# Designing a minibinder against ribosomal protein uL5

The target is large ribosomal subunit protein uL5.

Target sequence: MNRLKEKYQKEIVPSLTEKFNYSSVMAVPKLEKIVVNMGVGDAVQNAKALDKAVEELTEITGQKPIITKAKKSIAGFKLREGMPIGAKVTLRGERMYEFLDKLISVSLPRVRDFRGISKKAFDGRGNYTLGVKEQLIFPEIDYDKVDKVRGMDVVIVTTASTDEEARELLSQMGMPFQK

Starting minibinder sequence: GEIEEALLQPLARLAREYPDQLEFQVAHFLQVYRGDDDDPYTEEEVEAAVRLARERLAEEEEND

Backbone model:
Amino acid sequence: MNRLKEKYQKEIVPSLTEKFNYSSVMAVPKLEKIVVNMGVGDAVQNAKALDKAVEELTEITGQKPIITKAKKSIAGFKLREGMPIGAKVTLRGERMYEFLDKLISVSLPRVRDFRGISKKAFDGRGNYTLGVKEQLIFPEIDYDKVDKVRGMDVVIVTTASTDEEARELLSQMGMPFQK
Amino acid sequence: GEIEEALLQPLARLAREYPDQLEFQVAHFLQVYRGDDDDPYTEEEVEAAVRLARERLAEEEEND
């Protein structure tokens, strides 16, 4: 069992229950999934960029990405339905906790001039979004083999009903929120 | 819904990294963020998000 999942079950659930006075363990907020994605723009004209994004996401998450394809045409932007536009991975269960533990304990500390992550990047429904500027902060990425620095987005979906509860859940997980 | 605070950091990053294809990148991001919606974005929503992305990036660069 991942150490962060164990911490959640043994320490965080009781702590959240006391702080928010939940009447049932089923009401306690938990992580639902983590969605990690890289957009690659017009992948039809740059198939190597899509291949590299898929490779890097696989290395970072341990799970093969799905190619995201545009669901809607927007004529003004030369975007057509069905075009490959990026890659995403949806992490659940043990891989979700392993990724989050690595993000908190290894990757975020490697961010240049790191001053914490935003307390306010919640969507009003208990979900958090983090933009990672450089995939190089992940230890699986070999600096010498990187073709291009590329960013990625991490969306943490929780079962919390409010941002306050989600923030407390993530804070107790070790997320390094700004003061 | 409205563009939430959760989206500001990702949008600014996209504007910094993809100034020439920002609209394309924003459409991708909104599609992923919204998941399985049949109509994940409109042209108006993409335009608004692009504007916000550029405004946020400009604010960050002024504060650097």

All structures and mutational effects described here come from computation, not from laboratory measurement.

## 1. Glu4 to Asp

Mutating binder Glu4 to Asp leaves predicted binding essentially unchanged. This loop residue has no steady contact with the target, and the shorter aspartate only grazes target Asp123. Elsewhere, binder Arg13 gains a contact with target Gly131, while binder Gln9 and Gln21 lose hydrogen bonds. The starting design remains the current lead.

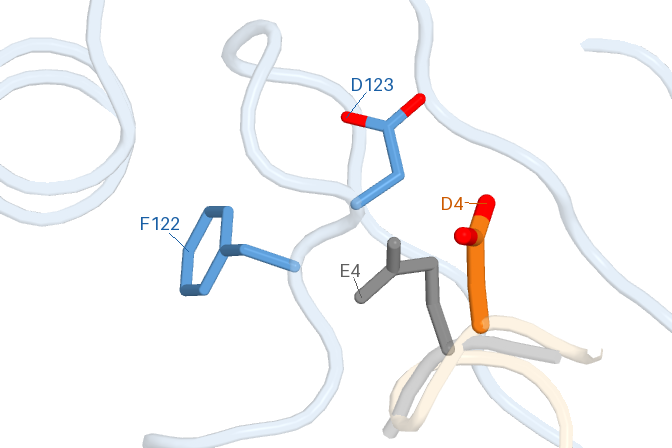
Glu4 to Asp, with the old side chain in gray, the new one in orange, and target Phe122 and Asp123 in blue. These views use one predicted model apiece and draw its polar contacts as dashes; some don't hold up in repeat predictions, and the text doesn't count them.

## 2. Asp36 to Glu

Asp36 to Glu, in a binder loop, brings neither a predicted gain nor a loss. Both acids merely brush target Lys71, so the extra methylene appears to add nothing useful. Binder Asp39 loses its salt bridge to target Lys72, while binder Glu47 comes to rest against target Phe77. The mutation is not kept.

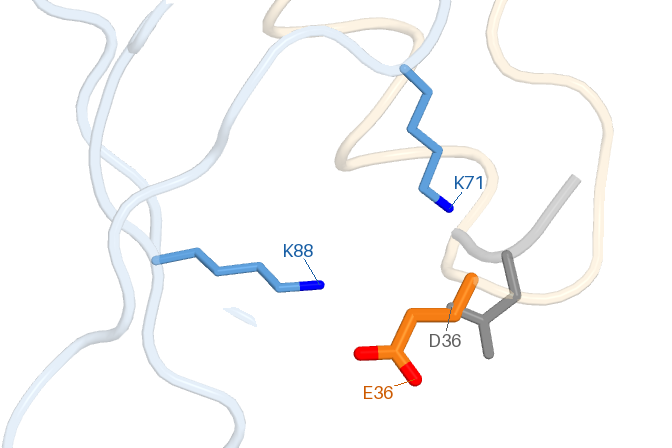
Asp36 to Glu, shown with target Lys71 and Lys88.

## 3. Pro10 to Lys

A predicted loss follows from Pro10 to Lys in the binder's first helix. Proline sits against target Thr129, on a strand, whereas the lysine variant cannot be placed reliably on the target. A long, charged side chain may fit poorly where a compact ring sat, but there are no new contacts to confirm this. Pro10 stays.

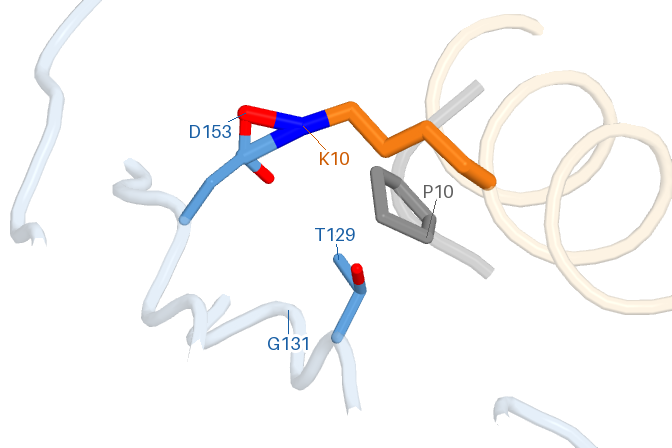
Pro10 to Lys, shown with target Thr129, Gly131 and Asp153.

## 4. Ala27 to Ile and His28 to Asn

Together, Ala27 to Ile and His28 to Asn in the binder's second helix give a predicted gain. Alanine hardly reaches target Leu79, but the larger isoleucine packs against it, pairing two hydrophobic side chains.

Histidine lies against target Gly39, Thr68, Ile85 and Gly86 and hydrogen bonds to Thr68. Asparagine keeps the Gly39 and Ile85 contacts, and its amide bonds instead to target Asn37 and the Ile85 backbone. Fuller packing, better placed hydrogen bonds or both could explain the gain, since neither mutation is tested alone. This variant becomes the current lead.

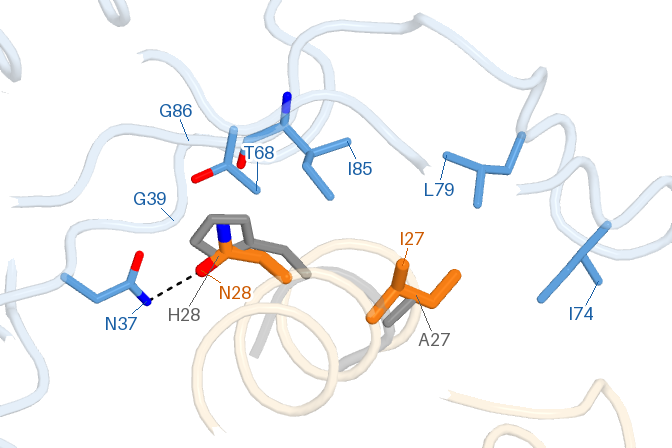
Ala27 to Ile and His28 to Asn, among target residues including Asn37, Thr68, Leu79 and Ile85.

## 5. Arg56 to Glu

Arg56 to Glu, in the binder's third helix, is predicted to be neutral. Neither residue makes lasting contact with the target, which probably explains why even a charge reversal is tolerated. The current lead keeps Arg56.

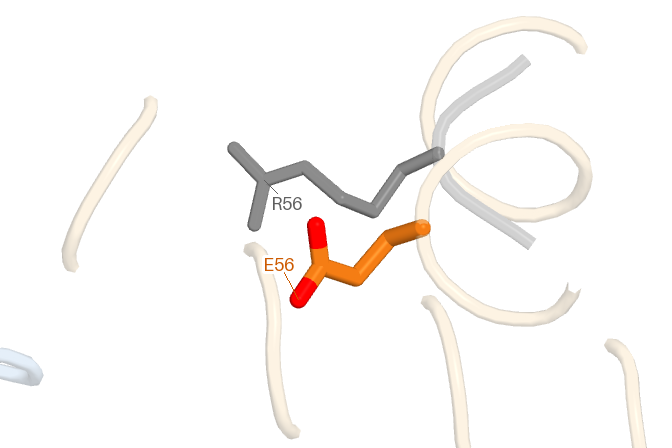
Arg56 to Glu, with no target residue near enough to be drawn.

## 6. Gln31 to Glu and Tyr33 to Asn

Combining Gln31 to Glu with Tyr33 to Asn in the second helix causes a large predicted loss. In the current lead, binder Gln31 hydrogen bonds to the backbone of target Lys69 and Lys71 and lies against Ala70 and Lys71. Binder Tyr33 bonds to target Asp123 and rests on Val155.

The variant has no dependable bound structure. Glutamate lacks glutamine's hydrogen bond donor, and asparagine lacks tyrosine's reach and ring, so either mutation could be responsible. Both are discarded.

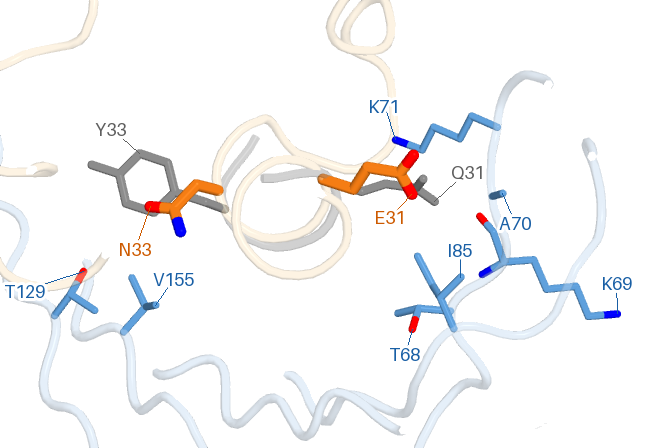
Gln31 to Glu and Tyr33 to Asn, with target residues including Lys69, Ala70, Lys71 and Val155.

## 7. Gln31 to Arg

The single mutation Gln31 to Arg produces a large predicted loss. Glutamine's bonds to the backbone of target Lys69 and Lys71 give way to a complex too uncertain to interpret. Arginine can donate hydrogen bonds, but it may be too long for this site, and it would bring positive charge near those lysines. Gln31 is retained.

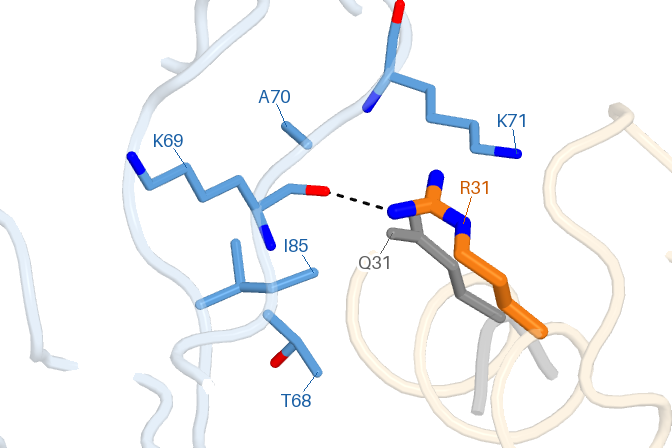
Gln31 to Arg, shown with target Thr68, Lys69, Ala70, Lys71 and Ile85.

## 8. Phe24 to Arg

Changing Phe24 to Arg in the second helix yields a predicted gain. In the current lead, phenylalanine touches target Gly41 and Leu79, both in loops. Arginine keeps the Gly41 contact and exchanges the other for a hydrogen bond to the backbone of target Lys78. That bond may account for the gain, and an aromatic ring seems unnecessary here. The variant becomes the current lead.

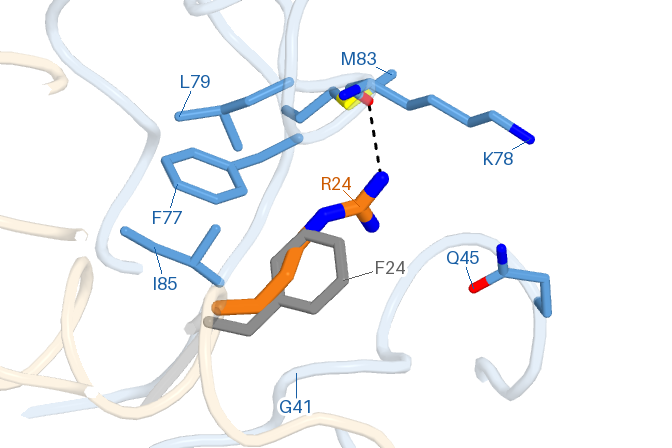
Phe24 to Arg, with target residues including Gly41, Lys78 and Leu79.

## 9. Glu17 to Gln

With Glu17 to Gln, at the end of the first helix, the result is a predicted gain. Glutamate only skims target Lys133, whereas glutamine lies against it and hydrogen bonds to its backbone. An acid might seem the natural partner for lysine, but an amide can donate as well as accept hydrogen bonds, which may suit the backbone better.

Binder Tyr18 also gains a bond to the backbone of target Gly151, and binder Ile27 reaches target Phe77. Gln17 is carried into the current lead.

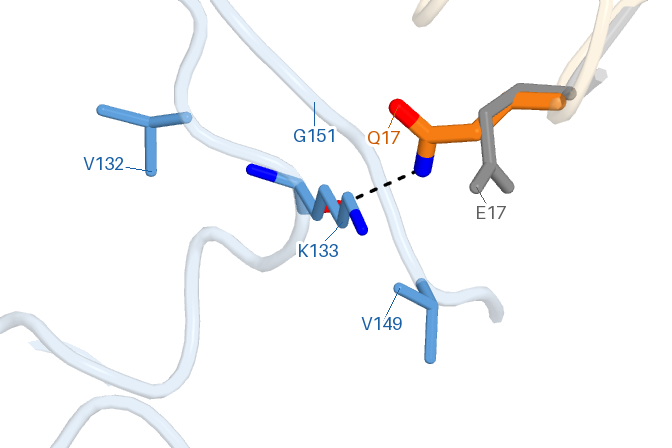
Glu17 to Gln, shown with target Val132, Lys133, Val149 and Gly151.

## 10. Gln21 to Glu

The loop mutation Gln21 to Glu makes no appreciable difference to predicted binding. Both residues touch target Gly41 and hydrogen bond to its backbone. Glutamate also places a negative charge near target Asp42, apparently at little cost. The current lead is unchanged.

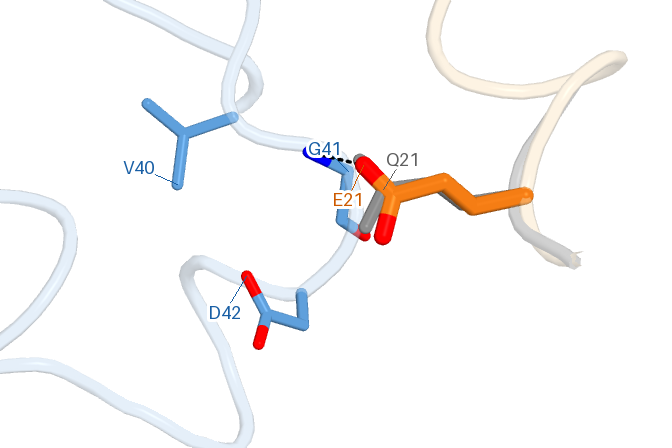
Gln21 to Glu, shown with target Val40, Gly41 and Asp42.

## 11. Phe29 to Leu

Predicted binding holds steady on mutating Phe29 to Leu in the second helix. Phenylalanine contacts target Thr129 and Asp153, while the smaller leucine reaches only Asp153. Binder Ile27 loses its contact with target Phe77, and binder Glu4 no longer sits near the like charge of target Asp123. These shifts may be minor or may cancel. The mutation is not adopted from this variant.

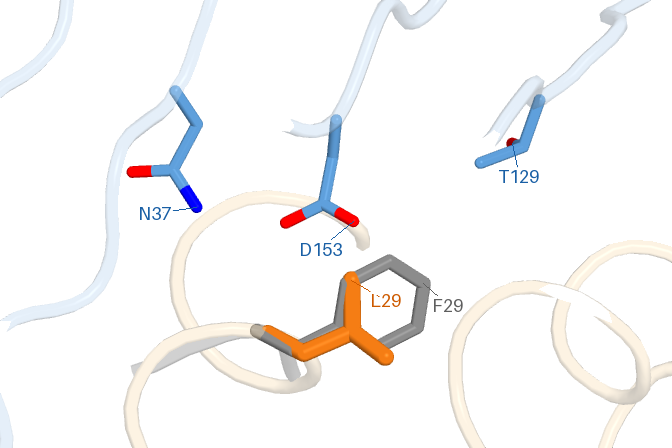
Phe29 to Leu, shown with target Asn37, Thr129 and Asp153.

## 12. Glu62 to Ala

Glu62 to Ala, near the binder's C-terminus, gives no predicted gain or loss. Neither side chain engages the target steadily. Elsewhere, binder Gln9 settles against target Gly131 and binder Glu4 parts from target Asp123, without evident effect. The current lead keeps Glu62.

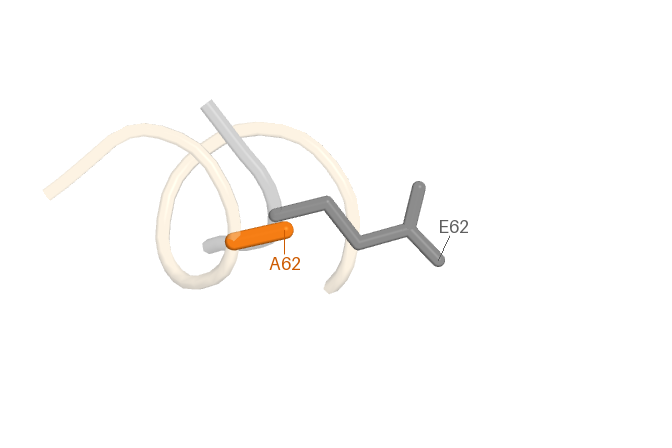
Glu62 to Ala, with no target residue close enough to appear.

## 13. Tyr18 to Phe

Mutating Tyr18 to Phe, in the loop after the first helix, leads to a predicted loss. Tyrosine hydrogen bonds to the backbone of target Gly151, while phenylalanine keeps no stable target contact. The two differ only by a hydroxyl, which suggests that this group holds the side chain at the interface. New packing between binder Tyr33 and target Asp123 does not compensate, and Tyr18 stays.

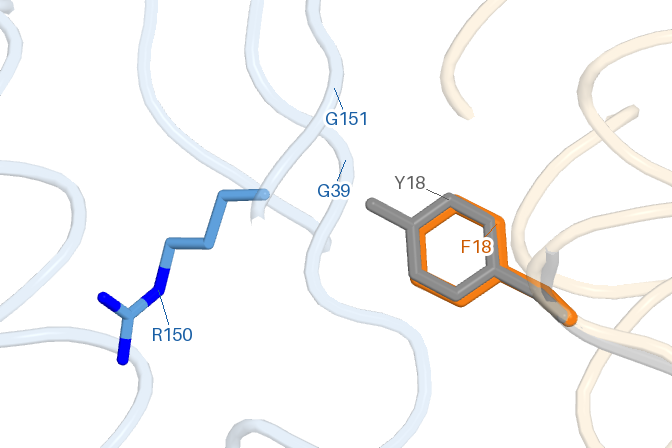
Tyr18 to Phe, shown with target Gly39, Arg150 and Gly151.

## 14. Gln31 to Met

Gln31 to Met results in a predicted loss. Methionine lies against target Lys69 and Ala70 but makes neither of glutamine's hydrogen bonds to the target backbone. Other contacts shift both ways: for example, binder Asn28 loses its bond to target Ile85, while binder Tyr41 gains one to target Lys71.

Taken with the arginine variant, this suggests that the site favors a neutral amide, and that similar size is not enough. The glutamate double mutant is consistent with that reading. Gln31 is retained.

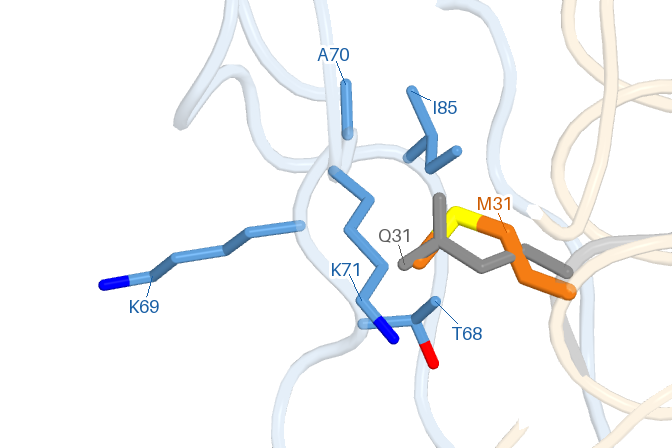
Gln31 to Met, with target residues including Lys69, Ala70, Lys71 and Ile85.

## 15. Glu4 to Ser, Gln21 to Glu, Arg24 to Ile and Phe29 to Leu

The combination of Glu4 to Ser, Gln21 to Glu, Arg24 to Ile and Phe29 to Leu gives a predicted gain. Serine removes a negative charge near target Asp123 and only lightly touches that residue and Phe122. Isoleucine gives up arginine's bond to target Lys78, but keeps the Gly41 contact and adds hydrophobic packing against target Ile85.

Binder Glu21 still bonds to target Gly41 despite nearby Asp42, and binder Leu29 contacts target Asp153 but not Thr129. Elsewhere, binder Tyr41 gains contacts with target Lys71 and Leu79, and binder Gln9 with target Gly131.

The mutations at positions 21 and 29 are each neutral alone, which points toward positions 4 and 24, although neither is isolated and the four may act jointly. All four are kept.

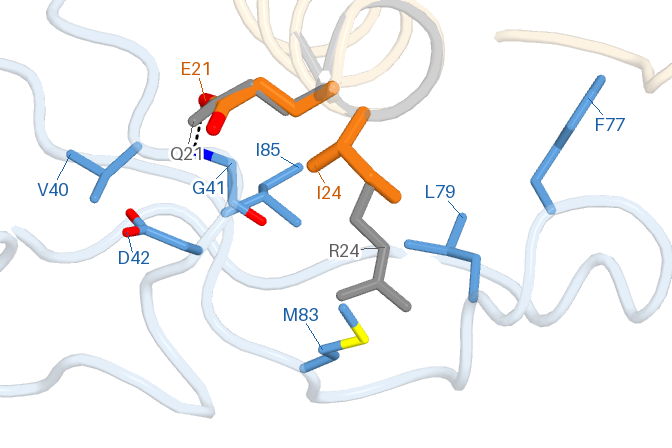
Arg24 to Ile and Gln21 to Glu, with target residues including Gly41, Asp42 and Ile85.

## The final design

Variant 15 is the best design overall, with a large predicted gain over the start. It carries Glu4 to Ser, Glu17 to Gln, Gln21 to Glu, Phe24 to Ile, Ala27 to Ile, His28 to Asn and Phe29 to Leu, and its interface is modelled with confidence.

Final sequence: GEISEALLQPLARLARQYPDELEIQVINLLQVYRGDDDDPYTEEEVEAAVRLARERLAEEEEND

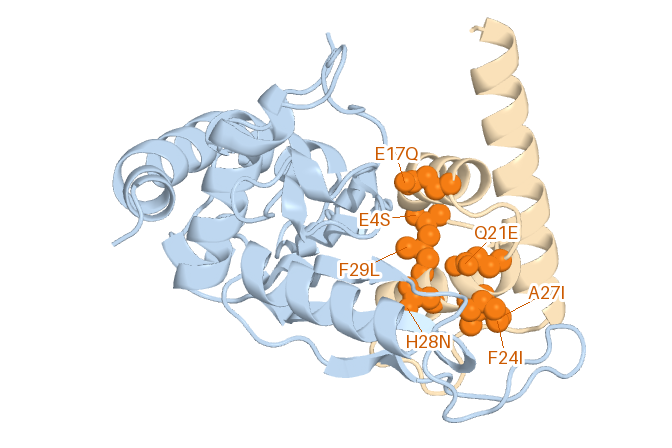
The final complex, with the target in pale blue, the binder in pale orange, and side chains that differ from the start as orange spheres.

## What this target wants from a binder

The predictions favor uncharged polar side chains that hydrogen bond to the target's backbone. The clearest cases are binder Gln31 with target Lys69 and Lys71, binder Tyr18 with target Gly151, and binder Gln17 with target Lys133. Binder Asn28 fits the pattern, though it is tested only alongside Ile27.

Nonpolar packing accompanies these bonds. Binder Pro10 rests on target Thr129, while binder Ile24 and Ile27, each introduced with other mutations, together cover target Phe77, Leu79 and Ile85. Position 24 also accepts arginine. Binder Arg13, which forms a salt bridge with target Asp153, and binder Tyr33 and Tyr41 are well engaged in the model, but their separate contributions are untested.

The predictions argue against replacing binder Gln31, removing the hydroxyl of Tyr18, or putting lysine at position 10. The mutations tried at binder positions 36, 56 and 62, at or beyond the edge of the interface, offer no predicted benefit.